Q: The target is 4a-hydroxytetrahydrobiopterin dehydratase from Sessilibacter corallicola: MSQYSQMNERDIDQELSRLIGWIKIESEGIAKLEKVFSYRDYQQAVQSAQRVADLADEHNHHPLLIIEWGKLTVQWWTHSANGLSETDFNLARATDDLLFVPQ

The starting binder is a nanobody, numbered sequentially: QVQLQESGGGLVQPGGSLRLSCTASESSSSISGVGWYRQISGKERELVARISILGGNTDYSDSVKGRFTITRDNTKNTVYLQMNSLKRGDTAVYYCNALLVGRGSIGDIWGQGTQVTVSS

The two are predicted to dock like this:
Amino acid sequence: MSQYSQMNERDIDQELSRLIGWIKIESEGIAKLEKVFSYRDYQQAVQSAQRVADLADEHNHHPLLIIEWGKLTVQWWTHSANGLSETDFNLARATDDLLFVPQ
Amino acid sequence: QVQLQESGGGLVQPGGSLRLSCTASESSSSISGVGWYRQISGKERELVARISILGGNTDYSDSVKGRFTITRDNTKNTVYLQMNSLKRGDTAVYYCNALLVGRGSIGDIWGQGTQVTVSS
């Protein structure tokens, strides 16, 4: 049995304050984390998406990735929780650490 | 097991500077990033600055951009937070955090915290 229980709103708000650039969105009644990463060109966005995909496979938890010219959108959520779990916040932080973002 | 040791907190006047240090008890390939968080009395712990280990990328909260700088010394397993132009609103307990990303596992290590007090 999974130990990834649903987060209440207080815990979600607390974890959001510990992130930069991630927002809570709602899509079809499901809460998700979203961040948009900006790059110089399409290839950088593709390379960054591949790194997130590798992270996702390693943890068997997969995000929505949207690749556009100079832009990667990443959304994390937990299907079995029908919303957000602690795993989503952990992966959001791992995503931040993994991606190269020009200063 | 990795443990984090913080140092460098203290009492300083507005406009002053402090440098916080966070030293890991051992190197670990699982550490993906190290960050500084703070807890202002009566509020939740919030991210201040973070540095990724592989890429060296840094990120800062808006409230500290331009005043604080996070850096890393790989040879000493140490991350520093240089805090300049300190304001009374920066008074908080500052915590070091390392995120460990292993095969199929992600978890945090926290330091014990160090008090920074900005007062005249």
């Amino acid at each position: 049995m999974s130990q990834y229980s649903q987060m209440n709103e207080r815990d979600i708000d607390q974890e959001l304050s510990r992130l930069i650039g991630w927002i809570k969105i709602e899509s079809e009644g499901i809460a998700k984390l979203e961040k948009v990463f900006s790059y110089r060109d399409y290839q950088q966005a593709v390379q960054s998406a591949q790194r997130v995909a590798d992270l996702a496979d390693e943890h068997n938890h997969h995000p929505l990735l949207i690749i556009e010219w100079g832009k990667l959108t990443v959304q994390w959520w937990t299907h079995s929780a029908n919303g957000l779990s602690e795993t989503d916040f952990n992966l959001a932080r791992a995503t931040d650490d993994l991606l190269f973002v020009p200063q | 097991q990795v443990q984090l040791q913080e140092s460098g907190g203290g009492l300083v006047q507005p406009g002053g500077s402090l440098r916080l240090s966070c030293t890991a008890s051992e190197s670990s390939s699982s550490i993906s990033g190290v960050g500084w968080y703070r807890q202002i009395s009566g509020k939740e712990r919030e991210l201040v600055a973070r540095i990724s280990i592989l890429g060296g990328n840094t990120d800062y909260s808006d409230s500290v951009k331009g005043r604080f700088t996070i850096t890393r010394d790989n040879t000493k397993n140490t991350v520093y937070l240089q805090m300049n132009s300190l304001k009374r609103g920066d008074t908080a307990v500052y915590y070091c955090n390392a995120l460990l990303v292993g095969r199929g596992s992600i978890g945090d290590i926290w330091g014990q915290g160090t008090q920074v007090t900005v007062s005249s």

A: All structures and effects here are computed, not measured, and real binding may differ.

Q: Should I expect R50Y/I106Q to boost binding?

A: No, expect a steep decline. The binder's Arg50, in CDR2, forms a salt bridge with target Asp97, while Ile106, in CDR3, rests against target His59, Asn90 and Leu91. Tyrosine removes the charge and glutamine makes a hydrophobic contact polar. Either could explain why the mutant cannot be placed reliably.

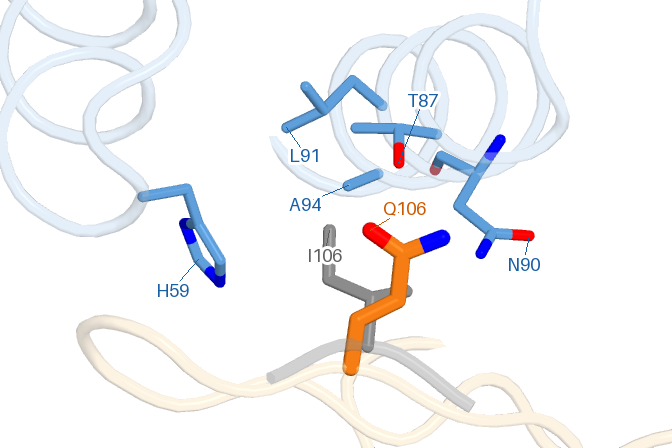
I106Q laid onto the earlier pose near His59, Asn90 and Leu91, with the old side chain gray, the new one orange and target residues blue. In every panel, a dashed line is a polar contact in that particular model; a bond that most other predictions lack is treated as absent in the text.

Q: What is the expected effect of S32A/D108L?

A: Much weaker predicted binding, with no dependable binding position. Ser32 in CDR1 hydrogen-bonds to target Asp97, and Asp108 in CDR3 pairs with target Arg93. Neither alanine nor leucine has a side chain capable of these polar interactions, though their separate costs are unknown.

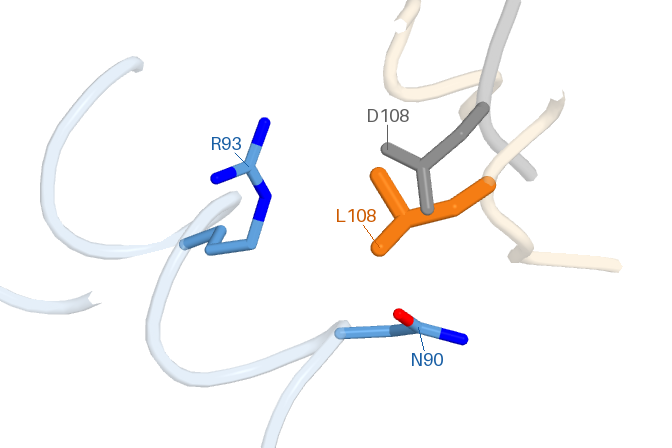
D108L beside target Asn90 and Arg93.

Q: Does L99I/G102R improve or worsen binding?

A: It is predicted to worsen it greatly, leaving the complex uncertain. In CDR3, the binder's Leu99 lies against target Arg93 and Ala94, and the Gly102 backbone bonds to target His59. Isoleucine branches closer to the backbone and arginine adds bulk and charge, so either might disturb the loop's fit.

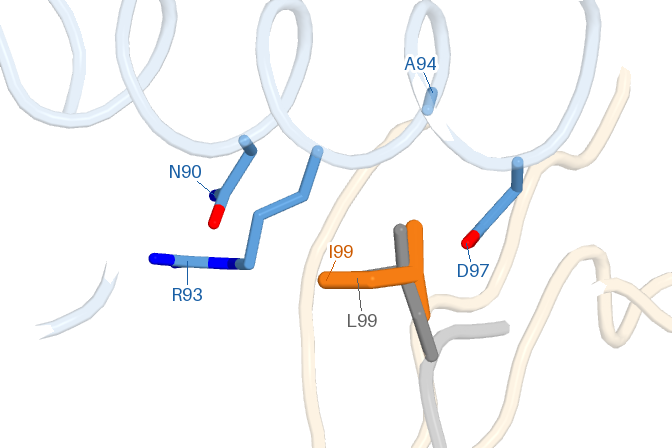
L99I with target Asn90, Arg93, Ala94 and Asp97.

Q: Can I order S32T/G33K without worrying about losing binding?

A: No, binding likely drops sharply, and no convincing arrangement emerges. Both CDR1 residues hydrogen-bond to target Asp97, Gly33 through its backbone. Threonine keeps a hydroxyl but adds a methyl, and lysine could complement Asp97 but might also be repelled by target Arg93.

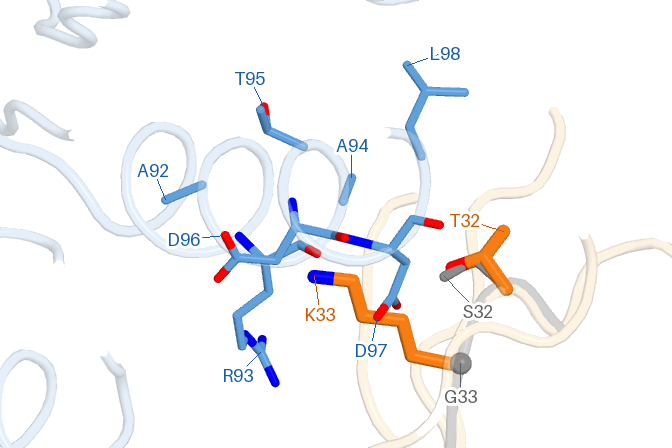
S32T/G33K laid onto the earlier pose along target residues Ala92 to Leu98.

Q: Is binding worse or better with L99E?

A: Far worse in the prediction, with no trustworthy pose. Glutamate might seem a partner for target Arg93, but it replaces the binder leucine covering Arg93 and Ala94 and brings negative charge near target Asp97. This single change suggests the site needs a nonpolar side chain.

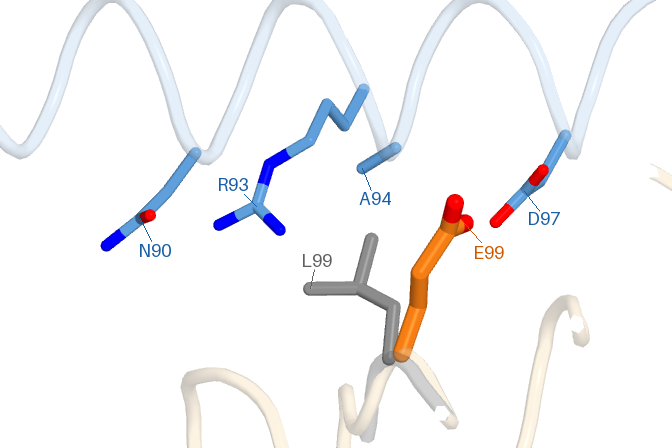
L99E laid onto the earlier pose near target Arg93, Ala94 and Asp97.

Q: Should I expect a boost from T58A?

A: No, expect essentially no change. Neither threonine nor alanine at this CDR2 position keeps a contact with the target. The backbone bond from framework Arg45 to target Ser17 disappears at little apparent cost. The starting sequence remains the working design.

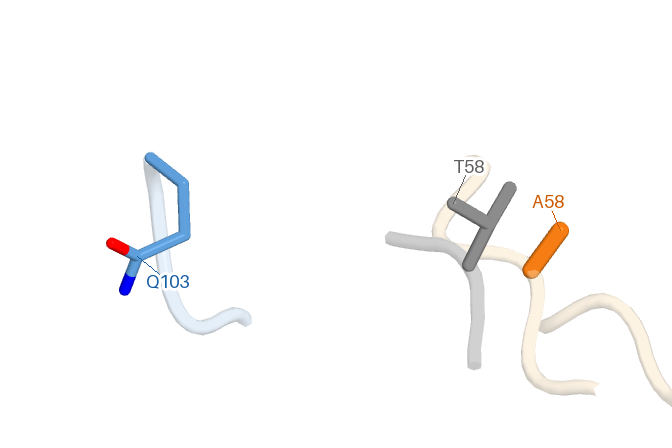
T58A with target Gln103.

Q: In short, what should S52R do?

A: It is expected to have little effect. Ser52 in CDR2 sits against target Asp97. Arginine keeps that contact and bonds to the backbone of target Asp96, but binder Asp59 loses touch with target Ile20. Gain and loss may cancel, and the change is not kept.

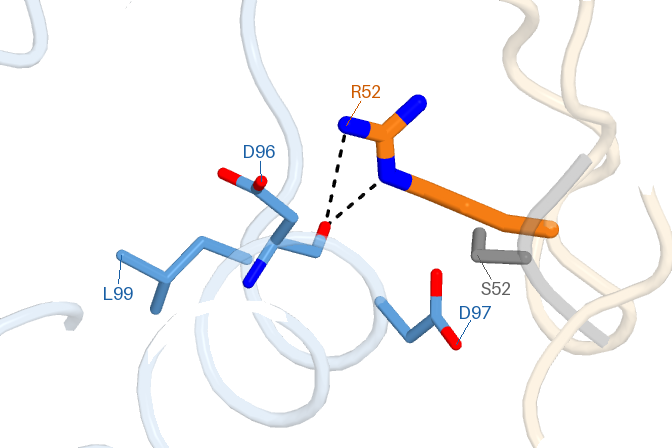
S52R near target Asp96, Asp97 and Leu99.

Q: Can you tell me whether N57G improves or worsens binding?

A: It improves predicted binding. Asn57 in CDR2 bonds to the backbone of target Leu99 and leans on Phe100, whereas glycine only grazes target Phe100, Val101 and Pro102. However, binder Ser52 gains a bond to the Asp97 backbone, and binder Asp59 now meets Phe100. Removing the side chain may let the loop settle better. This mutant becomes the working design.

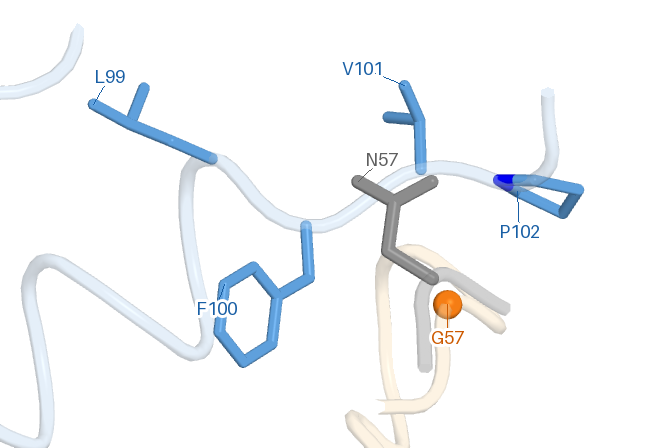
N57G beside target Leu99, Phe100, Val101 and Pro102.

Q: Can I order R50S/G104A without risking binding?

A: No, a large drop is likely. Serine gives up Arg50's salt bridge to target Asp97. In CDR3, alanine loses Gly104's backbone bond to target Glu58, and neighboring Ser105 loses its bond to target His59. Separate parts of the interface suffer together, so neither change can take the blame alone.

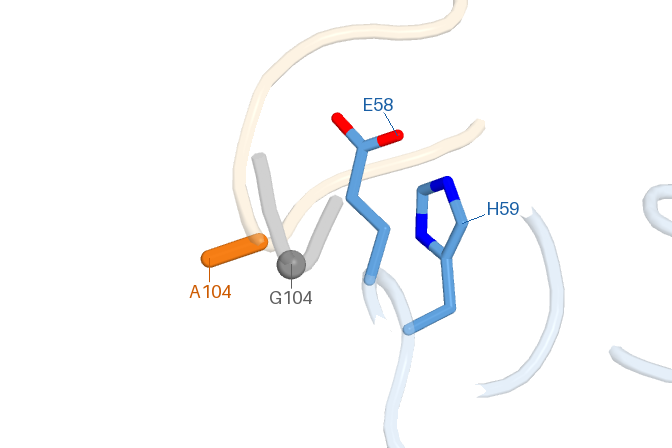
G104A near target Glu58 and His59.

Q: Is binding worse or better with G33L/G57N?

A: Neither; it is predicted to stay about level. Leu33 trades glycine's backbone bond to target Asp97 for side-chain contact with Arg93 and Asp97, and the restored Asn57 touches target Phe100. Binder Arg50 gains a salt bridge to target Asp96, though it also nears the like-charged Lys35. Binder Ser32 lets go of Asp97, and framework Leu47 loses its backbone bond to target Ser17. These shifts seem to balance, and the working design stands.

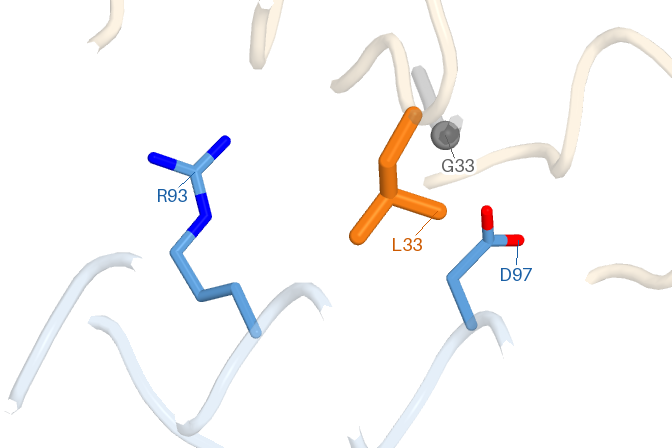
G33L with target Arg93 and Asp97.

Q: Should I expect S32T/I106R to boost binding?

A: No, expect a severe decline, with no reliable placement. Threonine may crowd Ser32's contact with target Asp97, while arginine puts a charge where Ile106 meets target His59, Asn90 and Leu91. Both positions have appeared in earlier poorly scoring pairs, but neither has been changed alone.

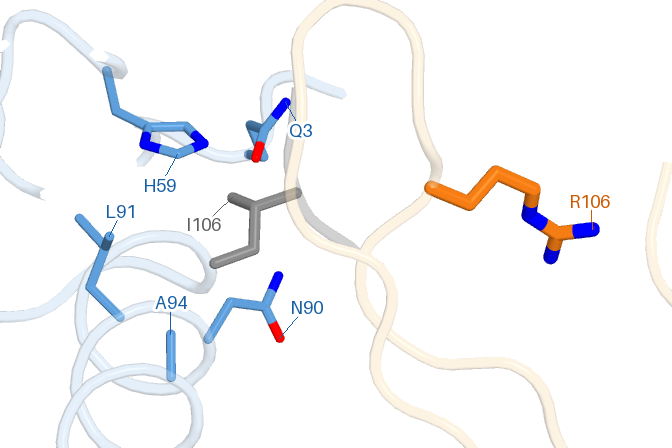
I106R laid onto the earlier pose near target His59, Asn90, Leu91 and Ala94.

Q: What is the expected effect of G55R/D108S?

A: It is expected to enhance binding. Gly55 in CDR2 only skims the target. Arginine lies against target Arg51, Leu98 and Val101 and bonds to the Leu98 backbone, despite sharing Arg51's charge. Ser108 surrenders the salt bridge to target Arg93, which binder Arg50 now touches, and binder Ser105 loses its bond to target His59. Arginine's reach plausibly drives the gain, though it is not isolated here. Both changes enter the working design.

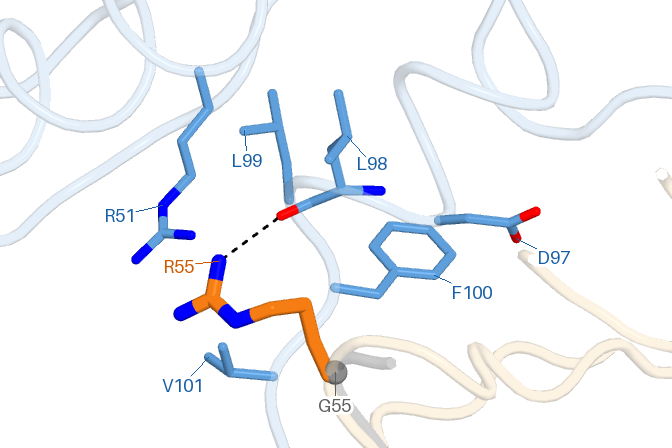
G55R with target Arg51 and residues Asp97 to Val101.

Q: Does L54P/S108V improve or worsen binding?

A: It worsens predicted binding. Leu54 in CDR2 makes a hydrophobic contact with target Leu98, which proline loses. A backbone bond between binder Gly57 and target Phe100 also goes, perhaps because proline constrains the loop. Val108, like serine, only brushes target Asn90 and Arg93, making position 54 the likelier cause.

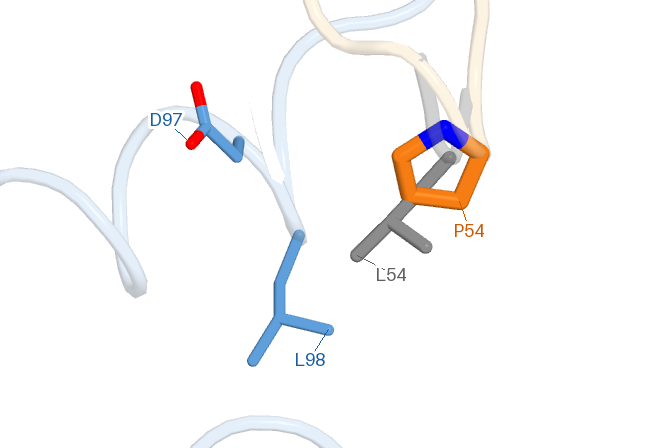
L54P beside target Asp97 and Leu98.

Q: Can I order S52K without losing binding?

A: No, binding likely falls a long way. Lysine touches target Asp96 and Asp97, moving serine's backbone-directed bond from Asp97 to Asp96. Binder Ser105 regains target His59, but binder Leu47, Arg50 and Leu54 lose contact with target Leu19, Arg93 and Leu98, respectively. Arginine was neutral here in the starting design, so length or charge alone is no explanation; the altered CDR2 may be less accommodating.

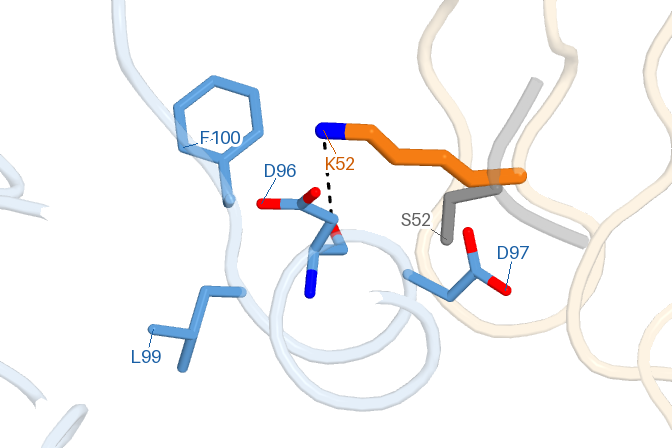
S52K near target Asp96, Asp97, Leu99 and Phe100.

Q: Is binding worse or better with L54Y/G56S?

A: Worse, according to the prediction. Tyrosine is larger than Leu54 yet makes only glancing contact with target Asp97 and Leu98, and Ser56 merely grazes target Pro102. Binder Arg55 no longer rests on Leu98, and Gly57 loses its backbone bond to target Phe100. Either change could be distorting this CDR2 turn.

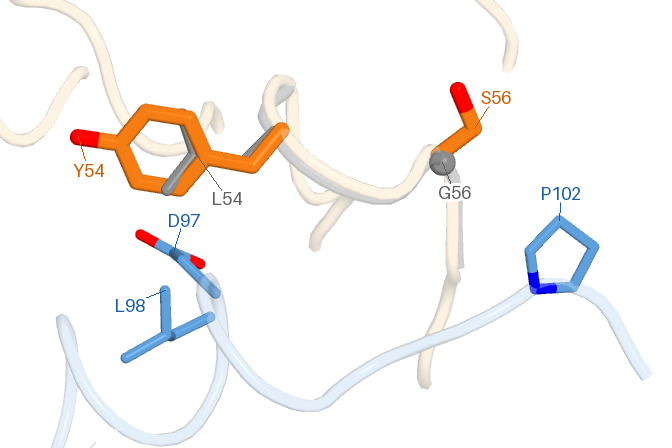
L54Y/G56S near target Asp97, Leu98 and Pro102.

Q: Should I expect a boost from R55G/G57R?

A: No, expect a decline. Gly55 gives up arginine's contacts with target Arg51, Leu98 and Val101, while Arg57 touches target Phe100 without glycine's backbone bond. Target Asp97 gains a bond from binder Ser52 but loses Gly33's, and framework Arg45 shifts its bond from target Ser17 to Arg18. The arginine's position appears to matter, since the loop's net charge is unchanged.

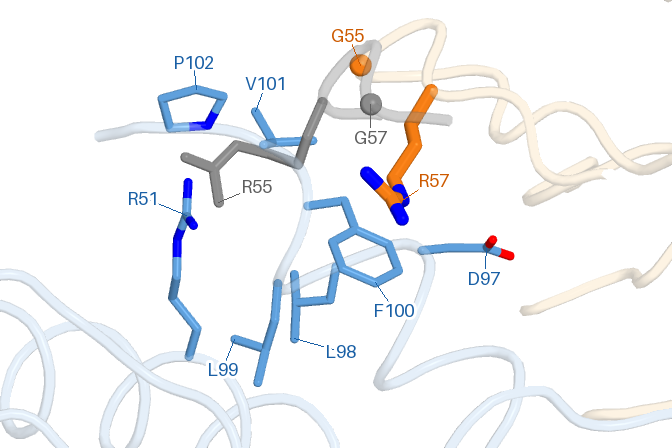
R55G/G57R with target Arg51 and residues Asp97 to Pro102.

Q: Briefly, what should S105H do?

A: It is expected to make little difference. Ser105 in CDR3 now only brushes target His59, and histidine restores a hydrogen bond through the binder's backbone. That bond has come and gone without tracking the outcomes, so it probably contributes little. Serine stays.

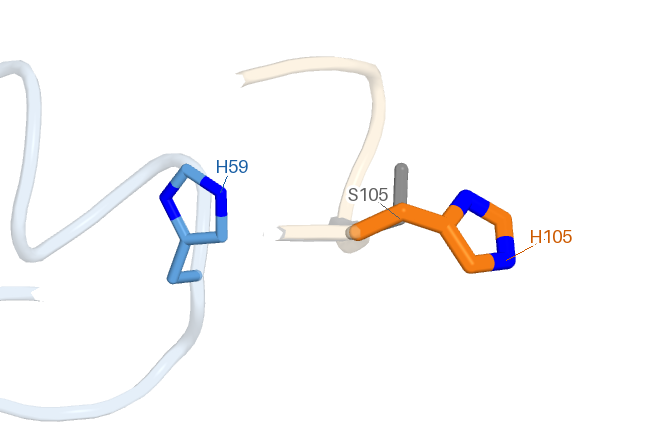
S105H beside target His59.

Q: Does G102N improve or worsen binding?

A: Neither; the prediction looks neutral. Asparagine keeps Gly102's backbone bond to target His59 and adds no contact, which suggests this interaction does not require glycine. The working design is unchanged.

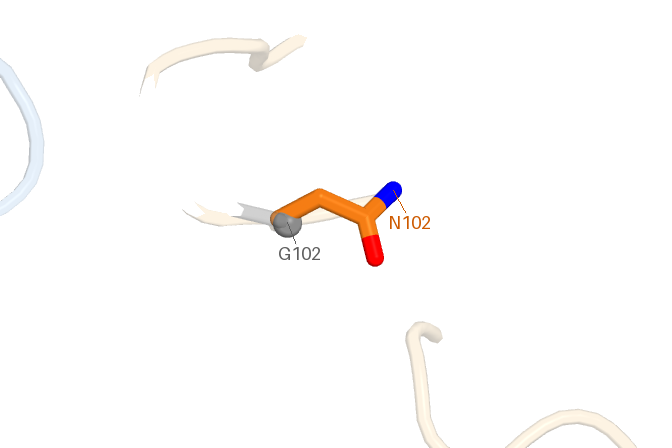
G102N, with no target residue close enough to be drawn.

Q: Which design comes out best overall?

A: The one carrying G55R/N57G/D108S, which has a confidently modelled interface and far better predicted binding than the start: QVQLQESGGGLVQPGGSLRLSCTASESSSSISGVGWYRQISGKERELVARISILRGGTDYSDSVKGRFTITRDNTKNTVYLQMNSLKRGDTAVYYCNALLVGRGSIGSIWGQGTQVTVSS

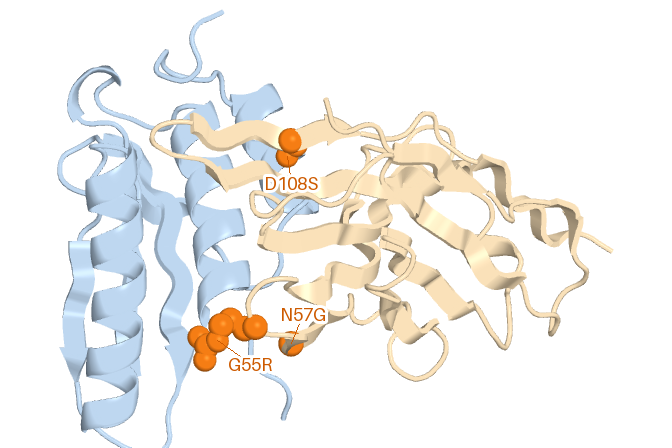
The final complex, with the target pale blue, the binder pale orange and side chains that differ from the start as orange spheres.

Q: What does this target want from a binder?

A: The predictions favor a polar network around target Asp97: a positive charge at binder position 50, small hydroxyl side chains at 32 and 52, and the backbone of Gly33. Beside it, they favor nonpolar side chains, with binder Leu99 against target Asn90, Arg93 and Ala94, and Ile106 against His59, Asn90 and Leu91.

Along the target's C-terminal stretch, they favor binder Leu54 on Leu98, the long Arg55 reaching Leu98 and Val101, and Gly57 pairing its backbone with Phe100. The CDR3 backbone at 102 and 104 holds target His59 and Glu58. Framework Tyr37, Glu44, Arg45 and Leu47 cover the region from target Gln14 to Ile20, but their preferences are untested.

Ala58, Asn102 and His105 each look tolerated, and the salt bridge from 108 appears dispensable alongside Arg55. The clearest changes to avoid are glutamate at 99 and, in the final design, lysine at 52. The predictions also discourage removing Arg50's charge, making 106 polar, or putting proline or tyrosine at 54, though those lessons rest on paired changes.